Side-chain swaps in a nanobody against a Wallemia lectin domain

The target is a ricin B lectin domain-containing protein from Wallemia: MYFSLSSIASVTAIAAAAAVKRQQEVGSIEIQDAVASNMTMNLVTSDDTSIPIGLNNGVLTTGQDPITVNFLPVNSQYMEYDNDNDDNEKFGHLVNSETQESMTVQSPGVSLGQNVYLMESMTADNSSQMLQFWKLNTESMEVEFLGRPDDADFGEGPLTPQSQNEGDGNAIGLYEDTDAVFVLQEQQE

The starting nanobody, numbered sequentially along its chain, is: EVQLVESGGGLVQPGGSLRLSCAASGFTLDEYDMSWVRQAPGKGLEWVSYINYIFGFTNYADSVKGRFTISRDNSKNTLYLQMNSLRAEDTASYYCARWSNYTPHFDVWGQGTLVTVSS

Here is the predicted structure of the unmutated complex.
Amino acid sequence: MYFSLSSIASVTAIAAAAAVKRQQEVGSIEIQDAVASNMTMNLVTSDDTSIPIGLNNGVLTTGQDPITVNFLPVNSQYMEYDNDNDDNEKFGHLVNSETQESMTVQSPGVSLGQNVYLMESMTADNSSQMLQFWKLNTESMEVEFLGRPDDADFGEGPLTPQSQNEGDGNAIGLYEDTDAVFVLQEQQE
Amino acid sequence: EVQLVESGGGLVQPGGSLRLSCAASGFTLDEYDMSWVRQAPGKGLEWVSYINYIFGFTNYADSVKGRFTISRDNSKNTLYLQMNSLRAEDTASYYCARWSNYTPHFDVWGQGTLVTVSS
């Protein structure tokens, strides 16, 4: 996978237009040091049952050996998030501790049942960030997908996880108003 | 000048098919994420489909999954929506929309093309 600033920016010799186009060139996100490292990611239901999450063919699943993840705060002009304030919420990438691939959904804020994939972490500050942007509550350790724009009816409320329980799959889909949330938890020794 | 122009709408019977086109000018279509969005009479905007240029993902609203297919032809700089097994509830004006590469919003819209599904 590749992505470069040159794929967006167009330089022109027209005076005012050239200045405006340069200001619109795609920058890079600012990735900060992890605020949570080597955590398991768990599906936690309202009855406090905690089910560790692993991978099957790059998709988050239950019933597989658990993965570990890091949460990396990311400042993004595109997503309009800035982690420089000291509060109980951080915004950024949720990555596999071993591969550094980012938790990625297939489209912004979309349709019930979409899965979560591990994909290359994008550093361009553009629309790819809508697919890889998450919120961490540092008190509860809950994480929530953030790529839900308000330009059209993409459904209501935050997307929450649920195991799909079809065929061989315990793949995790994102839905509205499920009985579960994602929670990062410390590994047991 | 950046423009999106939809075409291919019309009257079709339930169970029929239609292909919408969205001709892009003033920018290269394969450098932007794109969506189809629709608005039924008297209702708000409903997202329909998405195509990602970086990862190659496509996705659809649940109401159209399995019936609609988003695609693009880079040689014609044109986005398509193939609509099969049409239903009365698919009656709407259909818009193509370009995702901004600078903010998480649509920054270019077409004028729309009307699809009427009626027996």

All structures and binding changes here are computed predictions, unconfirmed by measurement.

The first variant swaps Y to W at position 102 and H to N at position 105, both in the binder's CDR3. Y102 lies against target Q24 and hydrogen-bonds to its backbone, while H105 hydrogen-bonds to target D151. The parent sequence, the best design so far, remains the better predicted binder. The variant has no reliable pose, and either swap may disturb a polar contact.

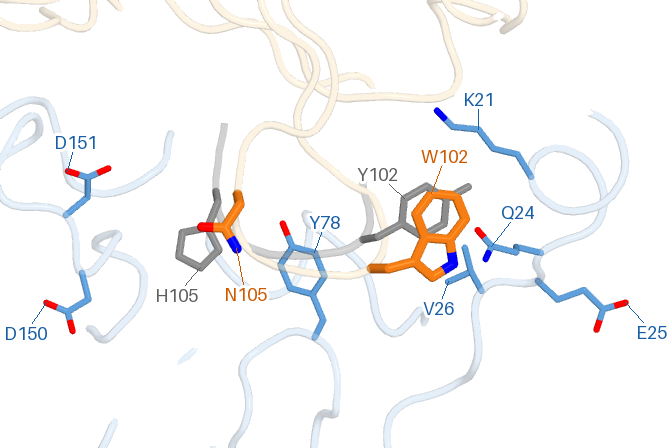
Y to W at position 102 and H to N at position 105 near target Q24 and D151, with old side chains gray, new ones orange and target residues blue. In every panel, a dashed line is a polar contact in that particular model; the text follows the consensus of the predictions, so the two can differ.

Next come F to S at position 55, in CDR2, and W to L at position 99, in CDR3. F55 rests on target M119, M122 and L131, and W99 on target P108, M130, P149 and F154. Modelled binding drops, and no dependable pose emerges. Removing aromatic rings from two hydrophobic patches plausibly leaves both underfilled.

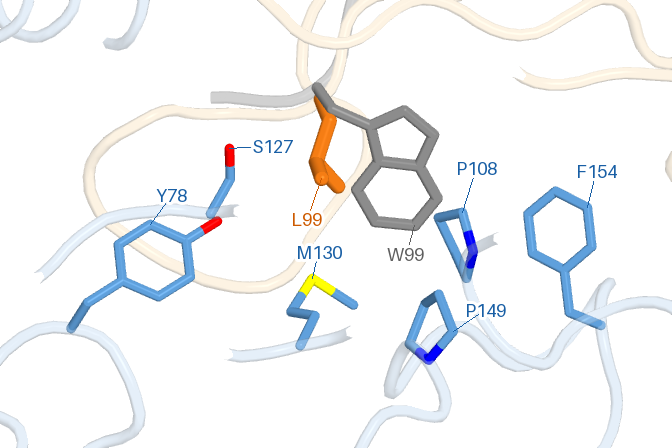
W to L at position 99, near target P108, M130, P149 and F154.

Another variant combines Y to W at position 50, where the CDR2 tyrosine touches target S107, P108 and L131, with F to L at position 55, beside the target's methionines. The target is predicted to be engaged far worse than by the parent sequence. The pose is uncertain, but tryptophan may crowd one site or leucine cover too little of the other.

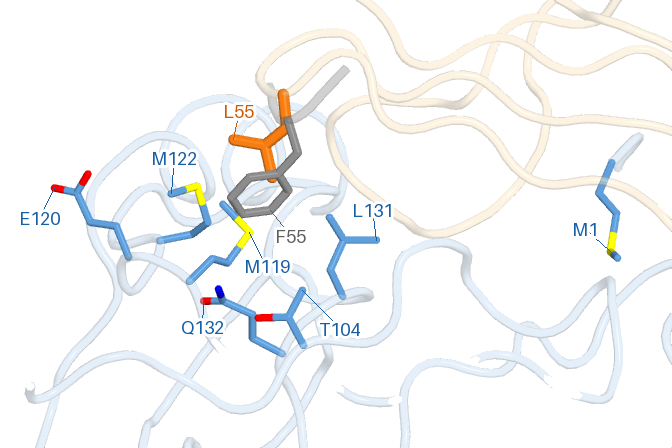
F to L at position 55, near target M119, M122 and L131.

Y to G at position 53 is paired with T to S at position 103. Y53, in CDR2, only grazes target N126 and S127, and T103, in CDR3, makes a backbone hydrogen bond to target Y78. This variant is dropped as a much poorer predicted binder, with no trustworthy pose. The old contacts explain little, although glycine might make CDR2 too flexible.

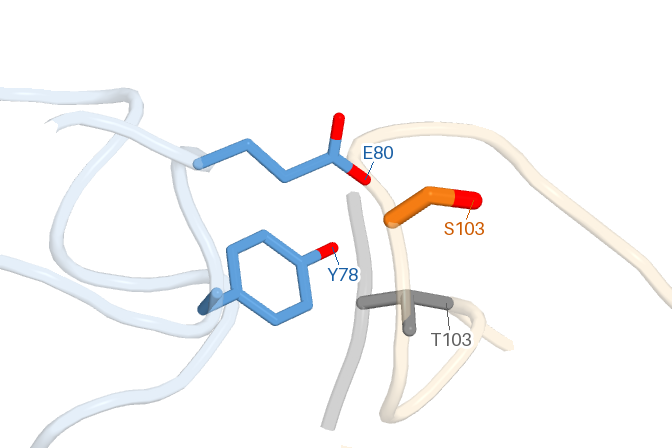
T to S at position 103, near target Y78 and E80.

Y to K at position 53 and Y to Q at position 102 replace the rings beside target N126 and Q24, respectively. The sequence containing them is expected to bind much more loosely. It cannot be placed with confidence, but a second loss involving Y53 hints that this residue matters more than its light contact suggests.

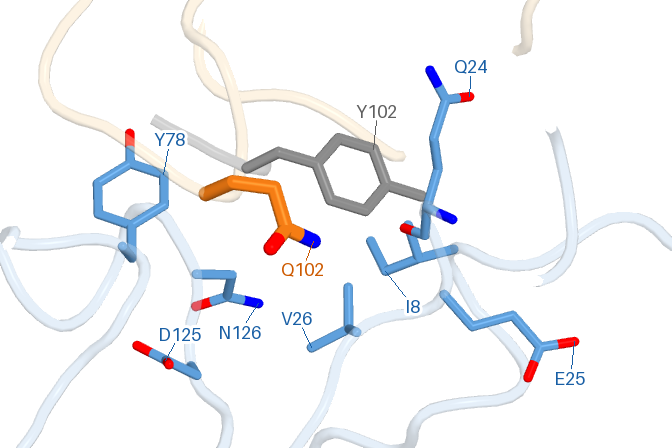
Y to Q at position 102, laid onto the earlier design's pose near target Q24, E25 and V26.

The next variant makes I to F at position 54, where the CDR2 isoleucine touches target M122 and S128, and again T to S at position 103, beside target Y78. Predicted binding comes out stronger, and this becomes the parent sequence. In a shifted pose, F54 meets target E120 and M122, while S103 keeps the backbone bond. Binder F57 loses target L131, and binder H105 loses its bond to target D151. The broader ring may suit the methionine surface, though neither swap is isolated. Since serine is tolerated here, glycine looks the likelier cause of the earlier loss.

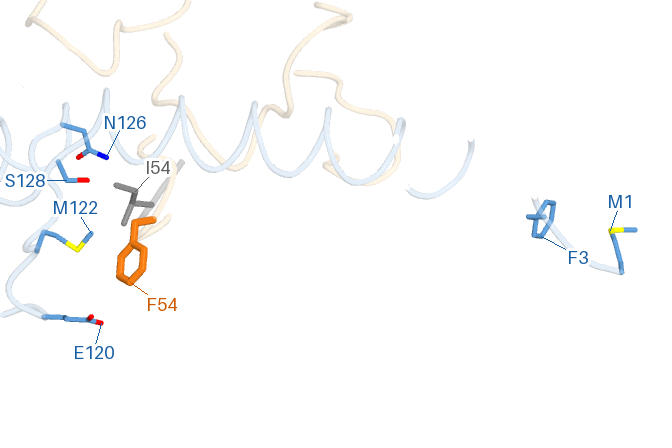
I to F at position 54, near target E120, M122 and S128.

A single swap follows, P to H at position 104, where the CDR3 proline sits against target Y78 and M130. The parent sequence stays far ahead in predicted binding. Yet histidine keeps both contacts, reaches target M79 and hydrogen-bonds to target D150, and binder N52 gains a bond to target S128. These contacts do not explain the loss; proline's rigidity may be what holds the loop in shape.

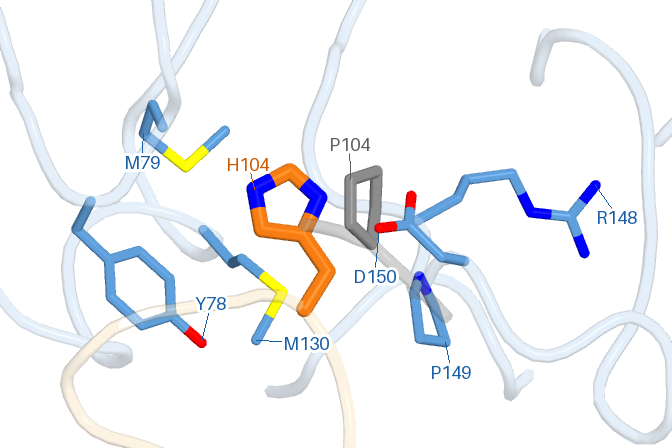
P to H at position 104, near target Y78, M79, M130 and D150.

F to Y at position 55 comes with Y to D at position 102. In the current pose, F55 touches target M119, E120 and M122, and Y102 touches target E25 and V26. Modelled binding rises, and both swaps are carried forward. The pose moves again: Y55 lies on target M122, A124 and S128 and hydrogen-bonds to the backbone of T123 and A124, while D102 merely brushes target Q77 and Y78. Binder N52 trades contact with target L131 for a bond to S128. Tyrosine plausibly helps by adding a polar anchor while keeping the ring, but the aspartate may also contribute.

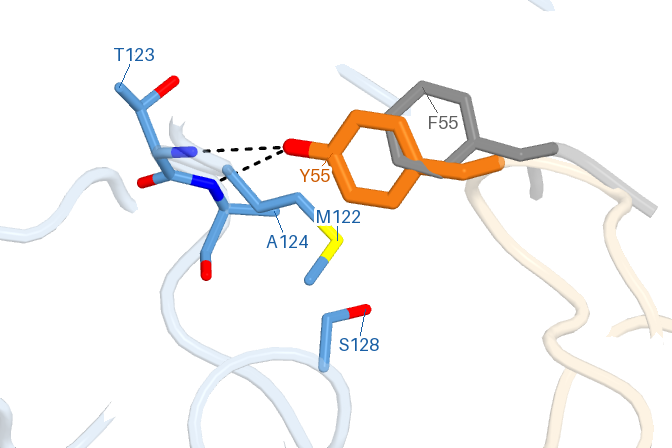
F to Y at position 55, with the old binder laid onto the new pose, near target M122, T123, A124 and S128.

F to L at position 106 alters a CDR3 residue resting on target F154. With leucine in place, the target is predicted to be engaged better, giving a new parent sequence. Leucine still touches F154, while binder Y53 and F54 lose target R22 and Q23, respectively. The contacts offer no clear reason for the gain, but a smaller hydrophobic group may fit more easily.

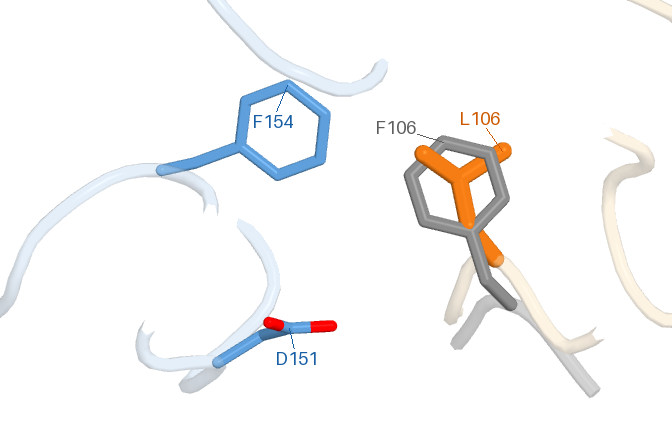
F to L at position 106, near target D151 and F154.

N to D at position 101, a CDR3 site just within reach of target Y78, accompanies L to V at position 106, against target F154. This variant is kept as a better predicted binder. Both new residues retain the old contacts, and binder P104 now also meets target M79. Compact valine may let the loop settle closer, although its effect cannot be separated from that of the new charge.

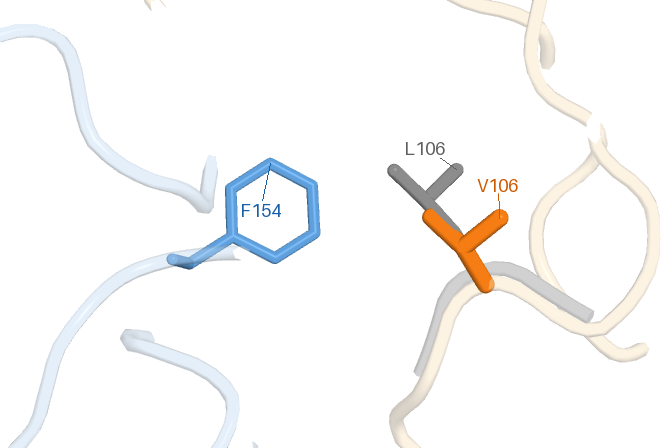
L to V at position 106, beside target F154.

Y to F at position 50 removes the hydroxyl from the ring touching target S107, P108 and L131, and V to I at position 106 enlarges the residue on target F154. The resulting sequence is expected to bind more loosely than the parent sequence. I106 still meets F154, but F50 retains only P108. Binder framework residue W47 also loses target Q106, Q114 and its hydrogen bond to S107. The hydroxyl may help seat this region, or isoleucine may nudge it out of place.

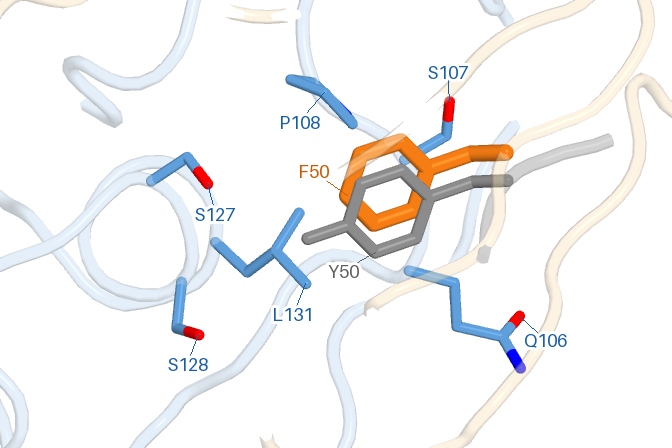
Y to F at position 50, near target S107, P108 and L131.

F to D at position 57 is tried with D to K at position 101. F57, in CDR2, now covers target M122 and L131, while D101 scarcely reaches target Y78. Predicted binding comes out far weaker, without a credible pose. Putting a carboxylate against hydrophobic side chains is a likely cost, and the charge reversal at 101 may add to it.

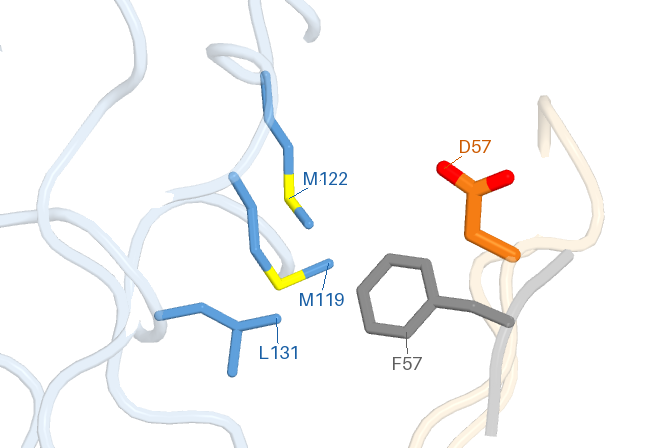
F to D at position 57, near target M119, M122 and L131.

F to I at position 54 and Y to F at position 55 restore the starting residues. By now F54 touches target R22, Q23, V26 and A124, and Y55 lies on target M122, A124 and S128 with its bonds to the target backbone. The parent sequence remains the better predicted binder. In an altered pose, I54 touches only target S128 and F55 only target M122, and binder W47 loses its bond to target S107. The broad ring and the hydroxyl probably help fix the binder's orientation, though their shares are unresolved.

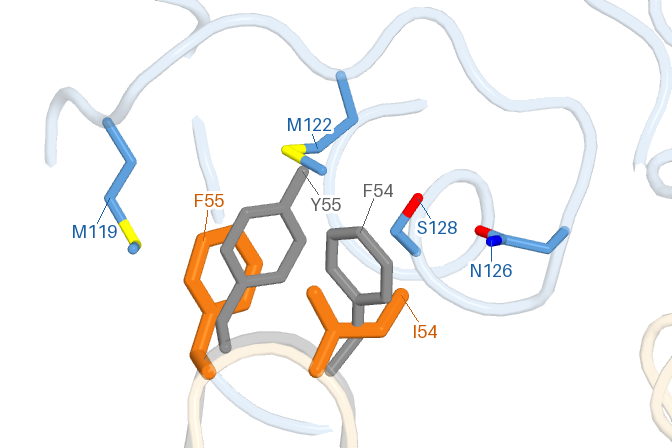
F to I at position 54 and Y to F at position 55, with the old binder laid onto the new pose, near target M122 and S128.

D to Q at position 101 and S to N at position 103 both lie by target Y78, which D101 skims and S103 hydrogen-bonds through its backbone. Modelled binding holds about steady, and the parent sequence is retained. The contacts are unchanged, consistent with one side chain contributing little and the other residue bonding through its main chain.

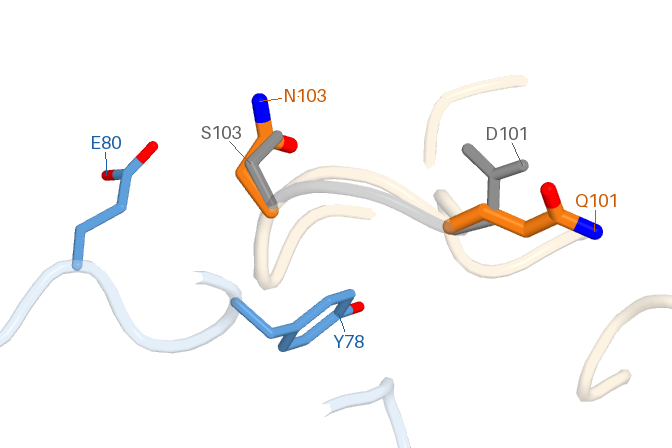
D to Q at position 101 and S to N at position 103, near target Y78 and E80.

W to N at position 99 joins D to Q at position 102. W99 spans target P108, M130, P149 and F154, whereas D102 hardly contacts target Q77 and Y78. With these swaps, the target is predicted to be engaged far worse, and no convincing pose is found. A small amide probably cannot replace the indole on this hydrophobic patch, although neither variant that removes W99 changes it alone.

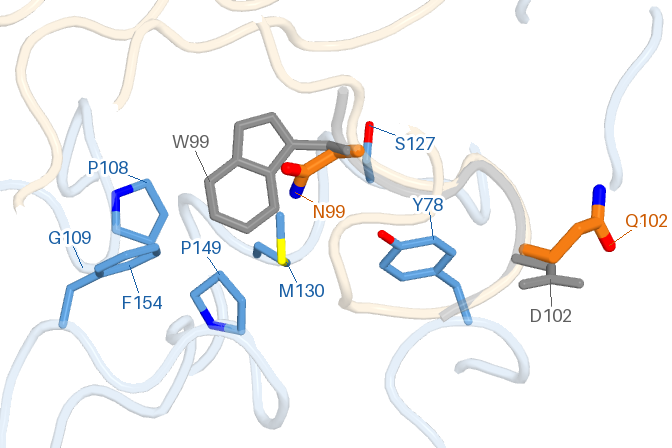
W to N at position 99 and D to Q at position 102, near target Y78, P108, M130 and F154.

The best design overall carries F54, Y55, D101, D102, S103 and V106. It is predicted to bind far better than the starting nanobody, with a confidently modelled interface. Its sequence is: EVQLVESGGGLVQPGGSLRLSCAASGFTLDEYDMSWVRQAPGKGLEWVSYINYFYGFTNYADSVKGRFTISRDNSKNTLYLQMNSLRAEDTASYYCARWSDDSPHVDVWGQGTLVTVSS

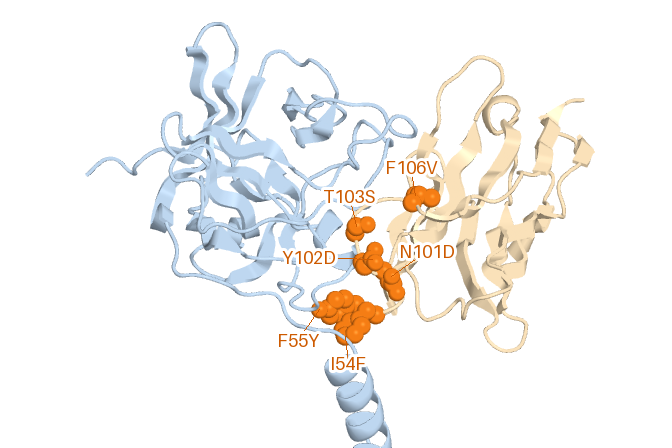
The whole final complex, with the target pale blue, the binder pale orange and side chains that differ from the start as orange spheres.

The predictions favor a binder with an aromatic CDR2: Y50 on target P108 and L131, F54 against target R22, Q23, V26 and A124, Y55 bonded to the backbone of target T123 and A124, and F57 over target M122 and L131. Hydrogen bonds surround these rings, from binder D33, W47, N52 and Y53 to target S127, S107, S128 and N126, respectively.

In CDR3, they favor tryptophan at 99 on the target's hydrophobic patch around M130 and F154, proline at 104 against target Y78, and a compact aliphatic residue at 106 beside target F154. Binder positions 100 and 103 hold target Y78 through backbone bonds, and 101 and 103 appear to accept several polar side chains.

The swaps to avoid, on these predictions, are those that shrink the rings at 55, 57 or 99, make them small and polar, or replace Y50, Y53 or P104. Only the proline is tested alone, and it shows that more contacts need not mean better predicted binding.